User: The target is a C40 family peptidase from Eggerthellaceae, and the binder is a 94-residue minibinder.
Target sequence: MPPSGSVVDFARSQIGVPYEWGGSTPNVGLDCSGLTSWCWQQATGIWIGRTDGAQYSSARWRGPLSEAQPGDVLWTSGHVGICTSAGGGSYIHAPQPGQTVCESSWPQFVCALRW
Starting binder sequence: MSGVSPEELRRMKRRLIRRLRRLLAVARRLFSPEEARDPARFLRGYIAYIRAKRDKISLDEFMYYRQRYLNLRRSIREQAEKAGLGEIAAAALR

Here is the predicted structure of the unmutated complex.
Amino acid sequence: MPPSGSVVDFARSQIGVPYEWGGSTPNVGLDCSGLTSWCWQQATGIWIGRTDGAQYSSARWRGPLSEAQPGDVLWTSGHVGICTSAGGGSYIHAPQPGQTVCESSWPQFVCALRW
Amino acid sequence: MSGVSPEELRRMKRRLIRRLRRLLAVARRLFSPEEARDPARFLRGYIAYIRAKRDKISLDEFMYYRQRYLNLRRSIREQAEKAGLGEIAAAALR
């Protein structure tokens, strides 16, 4: 059975996972770009890059938040998340040390990335 | 040893904490508690983590939190502008 989930489904499966600096191990510990890269790898087979900068550089499409779709990576320098609503108004991210993967709606990103 | 001494890093850390605290105070001034919930939680977390590291914060960790501060300052300024509070935010964050 292929991973039957979307990028968003994989991101939701990680809610509650501790943030871990440099973390890329699902269910154990993830940093912001570890979460996004794992989700995209699982859902699509595409390696999008380990860091926020690499993800920005490798994106096949970069566009305004108004065109964001669920599954897109929302990006700002130093931070990324998985878009959960059209327009980028909500997302799942690994926020920071001492917290866990969670949903948020604070508009901190500047663009959307897609492969 | 890197080109940043432990003493320099400590000074940089203290300055960043002051900036984070100022930004938290600004966010609470500009927005209702409901509107400020997430940015306040982010800022409190950044401050708590940096303080807990004491003299052990690495340059990489410092640069991470500096970038998160810059991002959040920008987003707070942008949301204030949407709320008609842009001049107040600009003055408070200069």
Every structure and every ranking discussed here is computed from modelled complexes of the two chains; nothing has been measured. The first mutant carries Leu72→Met, in the binder's third helix. What does Leu72 touch, and how does the mutant fare?

Advisor: Leu72 packs against the target's Trp106, a large aromatic residue in a loop. The mutant ranks better than the starting design, so Met72 is carried forward. Met72 still packs on Trp106, while nearby binder residues shift: Tyr46 now reaches Pro97 and Tyr64 bonds to the backbone of Gly78, though Phe42 loses its packing on His93 and Trp106. A likely reason is that methionine's longer, flexible side chain suits the broad indole while staying hydrophobic.

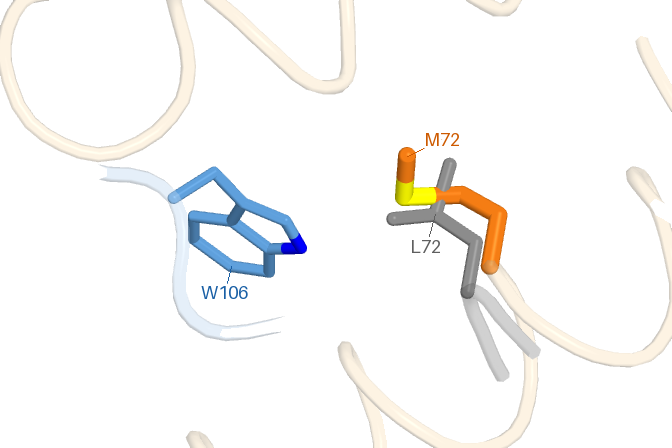
Leu72→Met beside the target's Trp106, with the old side chain in gray, the new one in orange and the target in blue. Only one of the repeated predictions is pictured each time, with dashes for its possible hydrogen bonds; the text follows the consensus of the predictions, so the two can differ.

User: Next is Tyr49→Phe, in the binder's second helix. That removes just a hydroxyl. Does it matter?

Advisor: Tyr49 lies against the target's Pro97, and the ring itself is kept. Even so, this mutant ranks worse than the best design so far, and Tyr49 stays. Phe49 still packs on Pro97. Elsewhere, Arg74 gains a bond to the backbone of Gln108, while Tyr46 loses Pro97 and Tyr65 loses Trp21. No contact of the missing hydroxyl is seen, so the contacts don't clearly explain the drop.

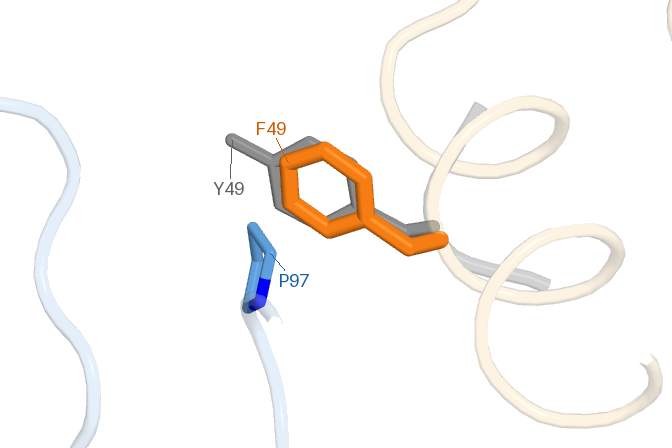
Tyr49→Phe next to the target's Pro97.

User: What about Glu61→Gln in helix 3? The shape is nearly the same, but the charge goes.

Advisor: Glu61 packs on the target's Trp21 and has no charged partner there. Removing the charge changes little: the mutant ranks about the same, and the best design so far keeps Glu61. Gln61 makes the same contact with Trp21, which suggests that packing matters more here than charge.

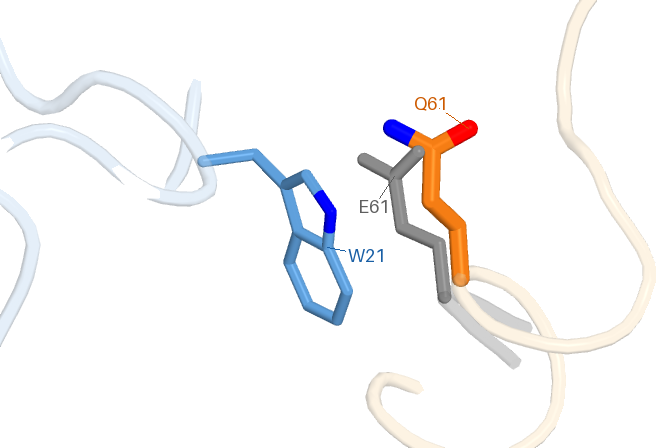
Glu61→Gln over the target's Trp21.

User: Now a polar residue becomes a greasy one: Asn71→Leu, also in helix 3.

Advisor: Asn71 uses its side chain to hydrogen-bond the backbone of the target's Ser77. With leucine there, the mutant ranks far worse and is dropped. Leu71 packs on Thr76 instead, and Tyr64 gives up its contacts with Gly78. Leucine cannot hydrogen-bond through its side chain, so the polar backbone of Ser77 probably goes unsatisfied.

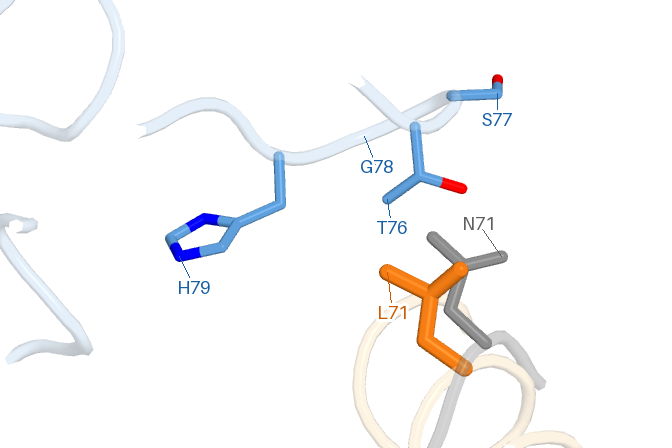
Asn71→Leu near the target's Thr76, Ser77, Gly78 and His79.

User: Back to helix 2 for Tyr46→Gln, which trades an aromatic ring for an amide.

Advisor: In the best design so far, Tyr46 packs on the target's Gln96 and Pro97. The swap ranks better, and Gln46 joins Met72 in the design carried forward. Position 46 now hydrogen-bonds Gln96 twice over, once through its own backbone and once through the new side chain. Arg41's backbone also bonds to Gln96 now, rather than to Gln99. Glutamine probably suits this spot because its amide can pair with another amide, which a ring lying against it does not do.

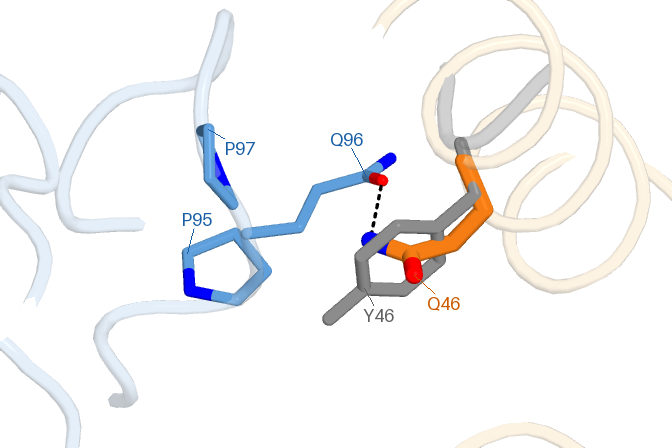
Tyr46→Gln facing the target's Pro95, Gln96 and Pro97.

User: Position 71 again, this time Asn71→Asp. It is almost the same size, but negatively charged.

Advisor: Asn71 still holds the backbone of Ser77 in the current best. Aspartate in its place ranks far worse, so asparagine stays. Asp71 hardly contacts Ser77, and Arg74 loses its bonds to Thr76 and to the backbone of Gln108. Since the size is nearly unchanged, the likely culprit is the exchange of a neutral amide for a negative charge.

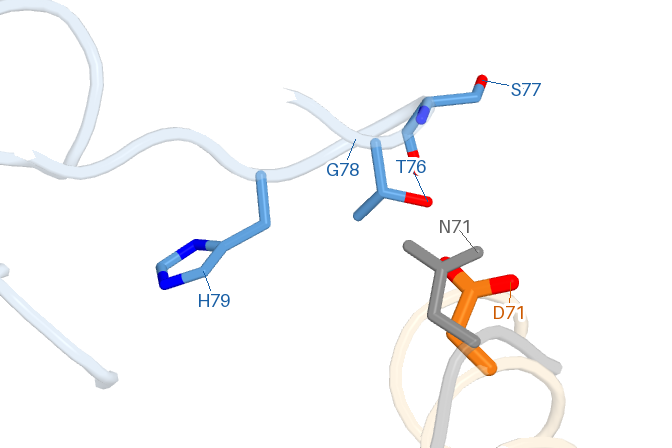
Asn71→Asp near the target's Thr76, Ser77, Gly78 and His79.

User: Arg74 has come up several times. What does Arg74→Gln do?

Advisor: Arg74, in helix 3, has a side chain that bonds both to Thr76 and to the backbone of Gln108 on the target. The glutamine mutant ranks worse, and the arginine is kept. Gln74 finds no lasting contact with the target. It is shorter and uncharged, so it probably cannot span to the same partners.

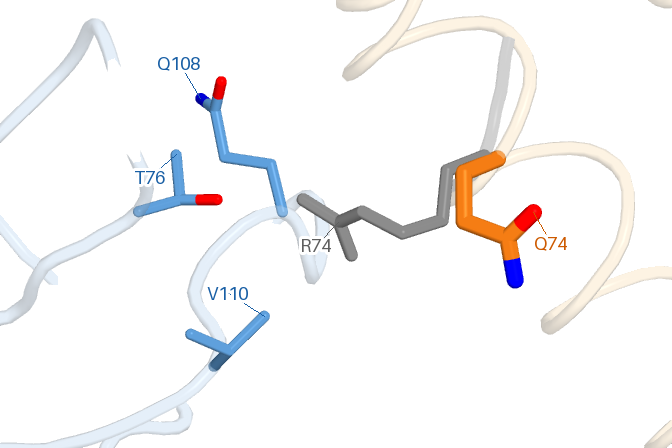
Arg74→Gln by the target's Thr76, Gln108 and Val110.

User: Glu35→Lys reverses a charge at the start of the interface in helix 2. Does the target notice?

Advisor: Glu35 has only a marginal contact with the target's Trp106. Reversing its charge leaves the ranking about the same, so the best design so far is unchanged. Lys35 does pack on Trp106, but that added contact brings no clear predicted gain, perhaps because it sits at the margin of the interface.

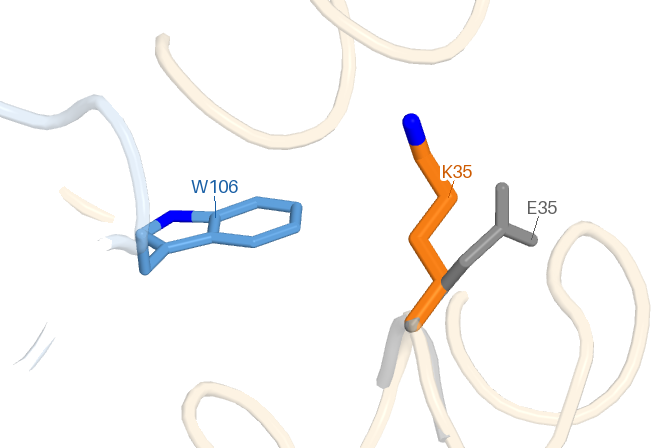
Glu35→Lys beside the target's Trp106.

User: Then Gln79→Tyr, in helix 3, which puts a ring where there was an amide.

Advisor: Gln79 packs on Trp106 and Pro107 of the target. The ranking is about the same with tyrosine, and Gln79 remains. Tyr79 covers the same two residues, but Phe31 on the binder loses its packing on Trp106. One contact may simply be offsetting another.

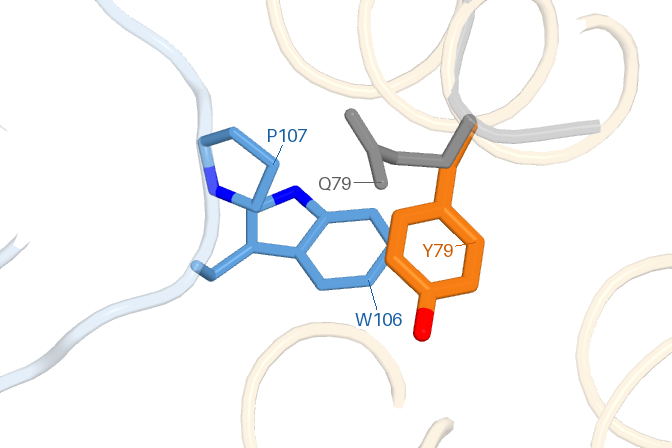
Gln79→Tyr against the target's Trp106 and Pro107.

User: How about Phe42→Lys in helix 2, an aromatic replaced by a positive charge?

Advisor: Phe42 packs its ring on the target's Gln96 and also bonds to that residue through its backbone. The lysine mutant ranks far worse, and Phe42 stays. The model doesn't place Lys42 with any confidence, so there are no new contacts to interpret. A charged chain is probably a poor replacement for a hydrophobic ring here.

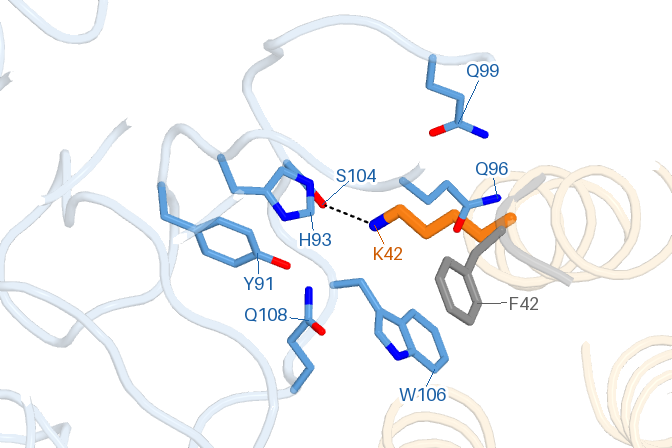
Phe42→Lys, with the target's Tyr91, His93, Gln96, Gln99, Ser104, Trp106 and Gln108.

User: Ser75→Met puts a long hydrophobic side chain in place of a tiny polar one, again near Trp106.

Advisor: Ser75, in helix 3, hydrogen-bonds Trp106 and packs on both it and Gln108. Although methionine helps at position 72, here it ranks far worse, and the serine is retained. Met75 packs on Pro107 and Gln108 but loses Trp106 altogether; Phe31 also comes away from Trp106, and Arg41 from Gln99. The larger chain probably crowds a tight spot, besides giving up serine's hydrogen bond.

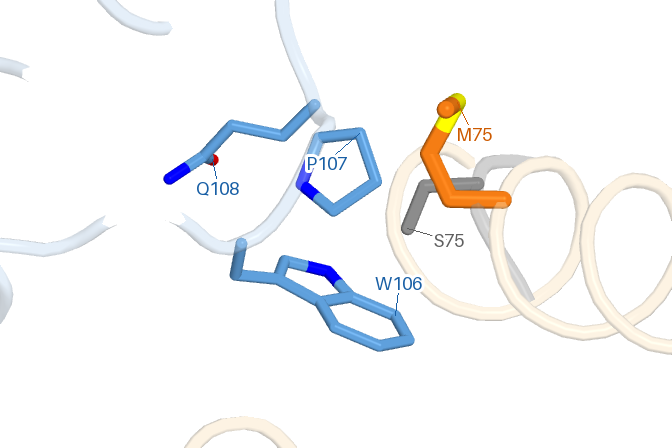
Ser75→Met near the target's Trp106, Pro107 and Gln108.

User: Consider Tyr65→Arg in helix 3. Can a charged side chain replace a ring packed on proline?

Advisor: Tyr65 packs on the target's Pro97. The arginine mutant ranks better, so Arg65 is carried forward with Met72 and Gln46. Arg65 keeps the packing on Pro97 and adds a hydrogen bond to Tyr19. Arginine probably works because its long chain can lie on the proline while its polar end finds a partner.

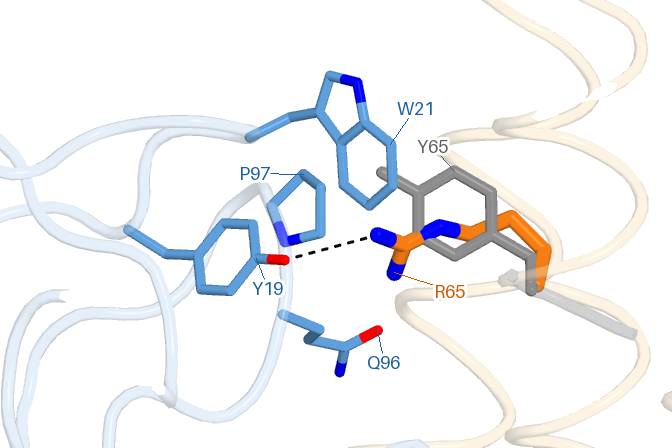
Tyr65→Arg around the target's Tyr19, Trp21, Gln96 and Pro97.

User: Arg68→Lys keeps the positive charge. Is charge all that helix 3 needs there?

Advisor: Arg68 packs on His79, and its side chain bonds to the backbone of Pro95. Lysine ranks far worse, so the best design so far keeps its arginine. Lys68 bonds to His79 and to the backbone of Gly78, but the link to Pro95 is gone and Tyr64 loses its own contacts with Gly78. Charge alone seems not to be enough; lysine's smaller end group probably can't do the work of arginine's.

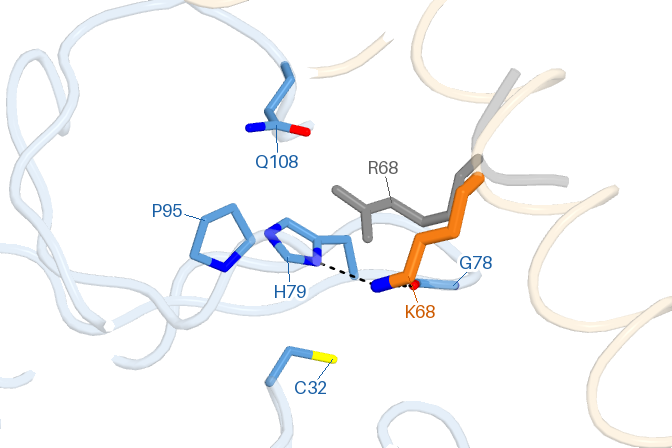
Arg68→Lys among the target's Cys32, Gly78, His79, Pro95 and Gln108.

User: Phe42 again, now cut back rather than charged: Phe42→Ala.

Advisor: The ring of Phe42 packs on Gln96, and its backbone bonds there too. Trimming the ring away ranks worse, though the fall is smaller than with lysine, and phenylalanine stays. Ala42 keeps the backbone bond to Gln96 but not the packing, and Arg41's backbone bond to Gln96 is lost. Lost hydrophobic bulk is the likely cause.

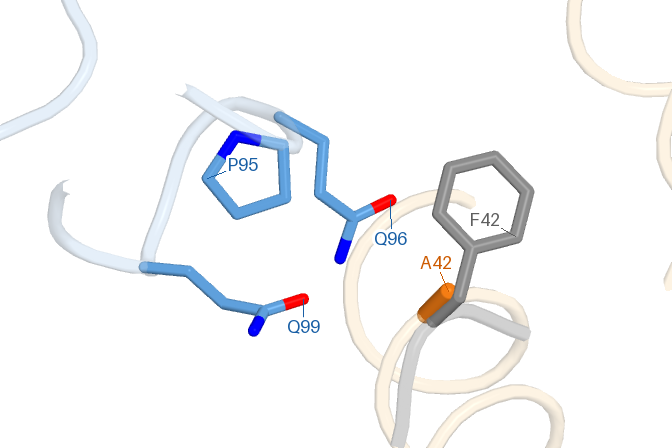
Phe42→Ala near the target's Pro95, Gln96 and Gln99.

User: And Arg68→Tyr, which swaps the charge for an aromatic ring?

Advisor: Arg68 still connects His79 and the backbone of Pro95. Tyrosine there ranks far worse, so arginine holds its place once more. Tyr68 bonds to Gln96 instead, contacts with His79 and Pro95 disappear, and the backbone bonds from Arg41 and Gln46 to Gln96 are lost. An uncharged ring probably cannot stand in for arginine's long polar chain.

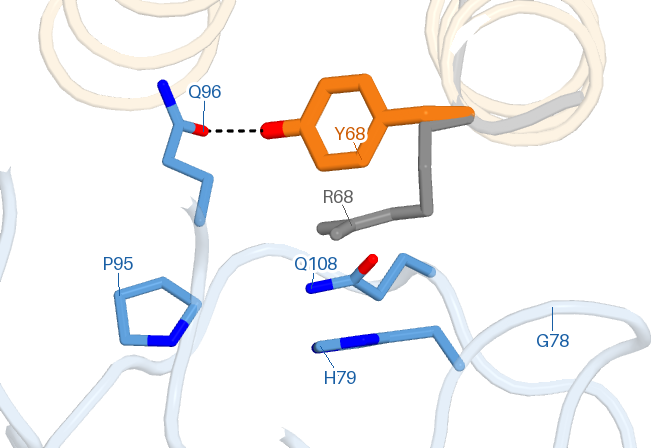
Arg68→Tyr among the target's Gly78, His79, Pro95, Gln96 and Gln108.

User: Arg41→Leu, in helix 2, takes away a positive charge. What does it cost?

Advisor: Arg41 bonds to Gln96 through its backbone, while its side chain packs on Gln99. The leucine mutant ranks about the same, leaving the best design so far as it is. Leu41 keeps the backbone bond, which needs no particular side chain, but loses Gln99; Arg65's bond to Tyr19 also drops out. The side chain at 41 seems to contribute little.

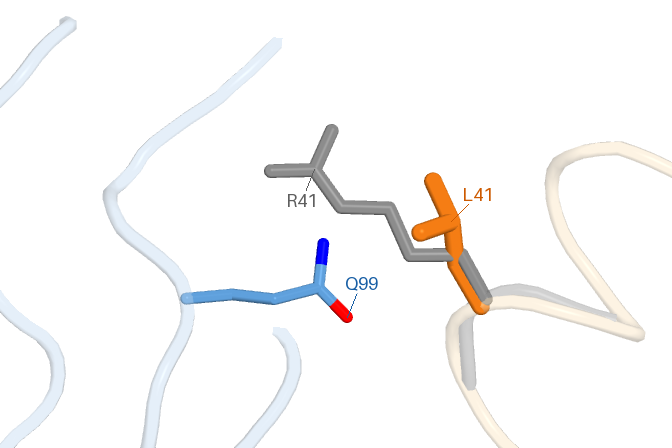
Arg41→Leu beside the target's Gln99.

User: Does the same position accept the opposite charge, Arg41→Glu?

Advisor: The arginine's contacts are the same as before: Gln96 through the backbone, Gln99 through the side chain. Glutamate also ranks about the same, and Arg41 is kept. Glu41 preserves both contacts and adds a hydrogen bond to Gln99, with no clear predicted benefit. Gln99 is neutral and polar, so it probably has little preference for either charge.

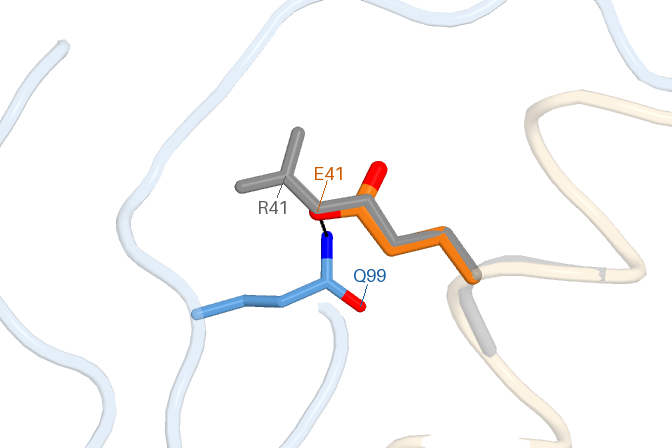
Arg41→Glu beside the target's Gln99.

User: Which design is the overall best, then?

Advisor: It is the mutant with Leu72→Met, Tyr46→Gln and Tyr65→Arg together, which ranks far better than the starting design. Each mutation ranked better when added on its own to the best design of the moment.
Final binder sequence: MSGVSPEELRRMKRRLIRRLRRLLAVARRLFSPEEARDPARFLRGQIAYIRAKRDKISLDEFMYRRQRYLNMRRSIREQAEKAGLGEIAAAALR

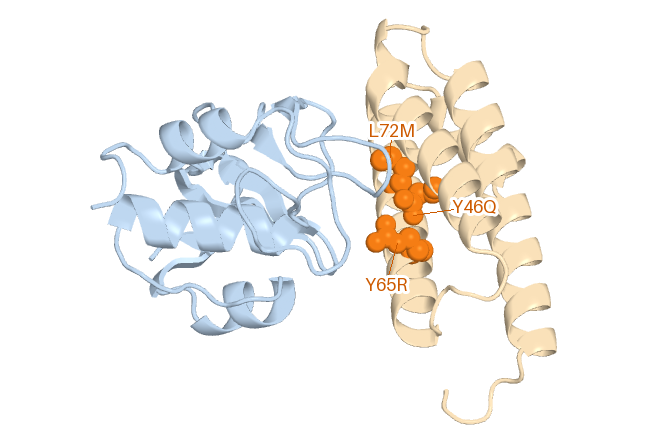
The whole final complex, with the target in pale blue, the binder in pale orange and the side chains that differ from the start as orange spheres.

User: What does this target want from a binder?

Advisor: The predictions favor two neighboring helices that pair hydrophobic packing with well-placed polar groups. Around Trp106, they favor a flexible hydrophobic chain at 72, with methionine ahead of leucine, but a small polar serine at 75, where methionine does badly. At 42 they favor an aromatic ring: alanine is worse and lysine far worse.

Along the target's backbone, they favor side chains that are specific as well as polar. Position 71 wants asparagine's neutral amide for Ser77, since both leucine and aspartate fall far behind. Position 68 wants arginine, as neither lysine's charge nor tyrosine's ring replaces it. Arginine is also preferred to glutamine at 74.

Near Gln96 and Pro97, glutamine at 46 and arginine at 65 are each expected to improve on tyrosine, yet tyrosine at 49 beats phenylalanine for reasons the contacts leave open. Positions 35, 41, 61 and 79 tolerate the changes tried, so they offer room for other needs. What to avoid is bulk at 75, a lost or charged amide at 71, and any assumption that one more contact means a better predicted binder.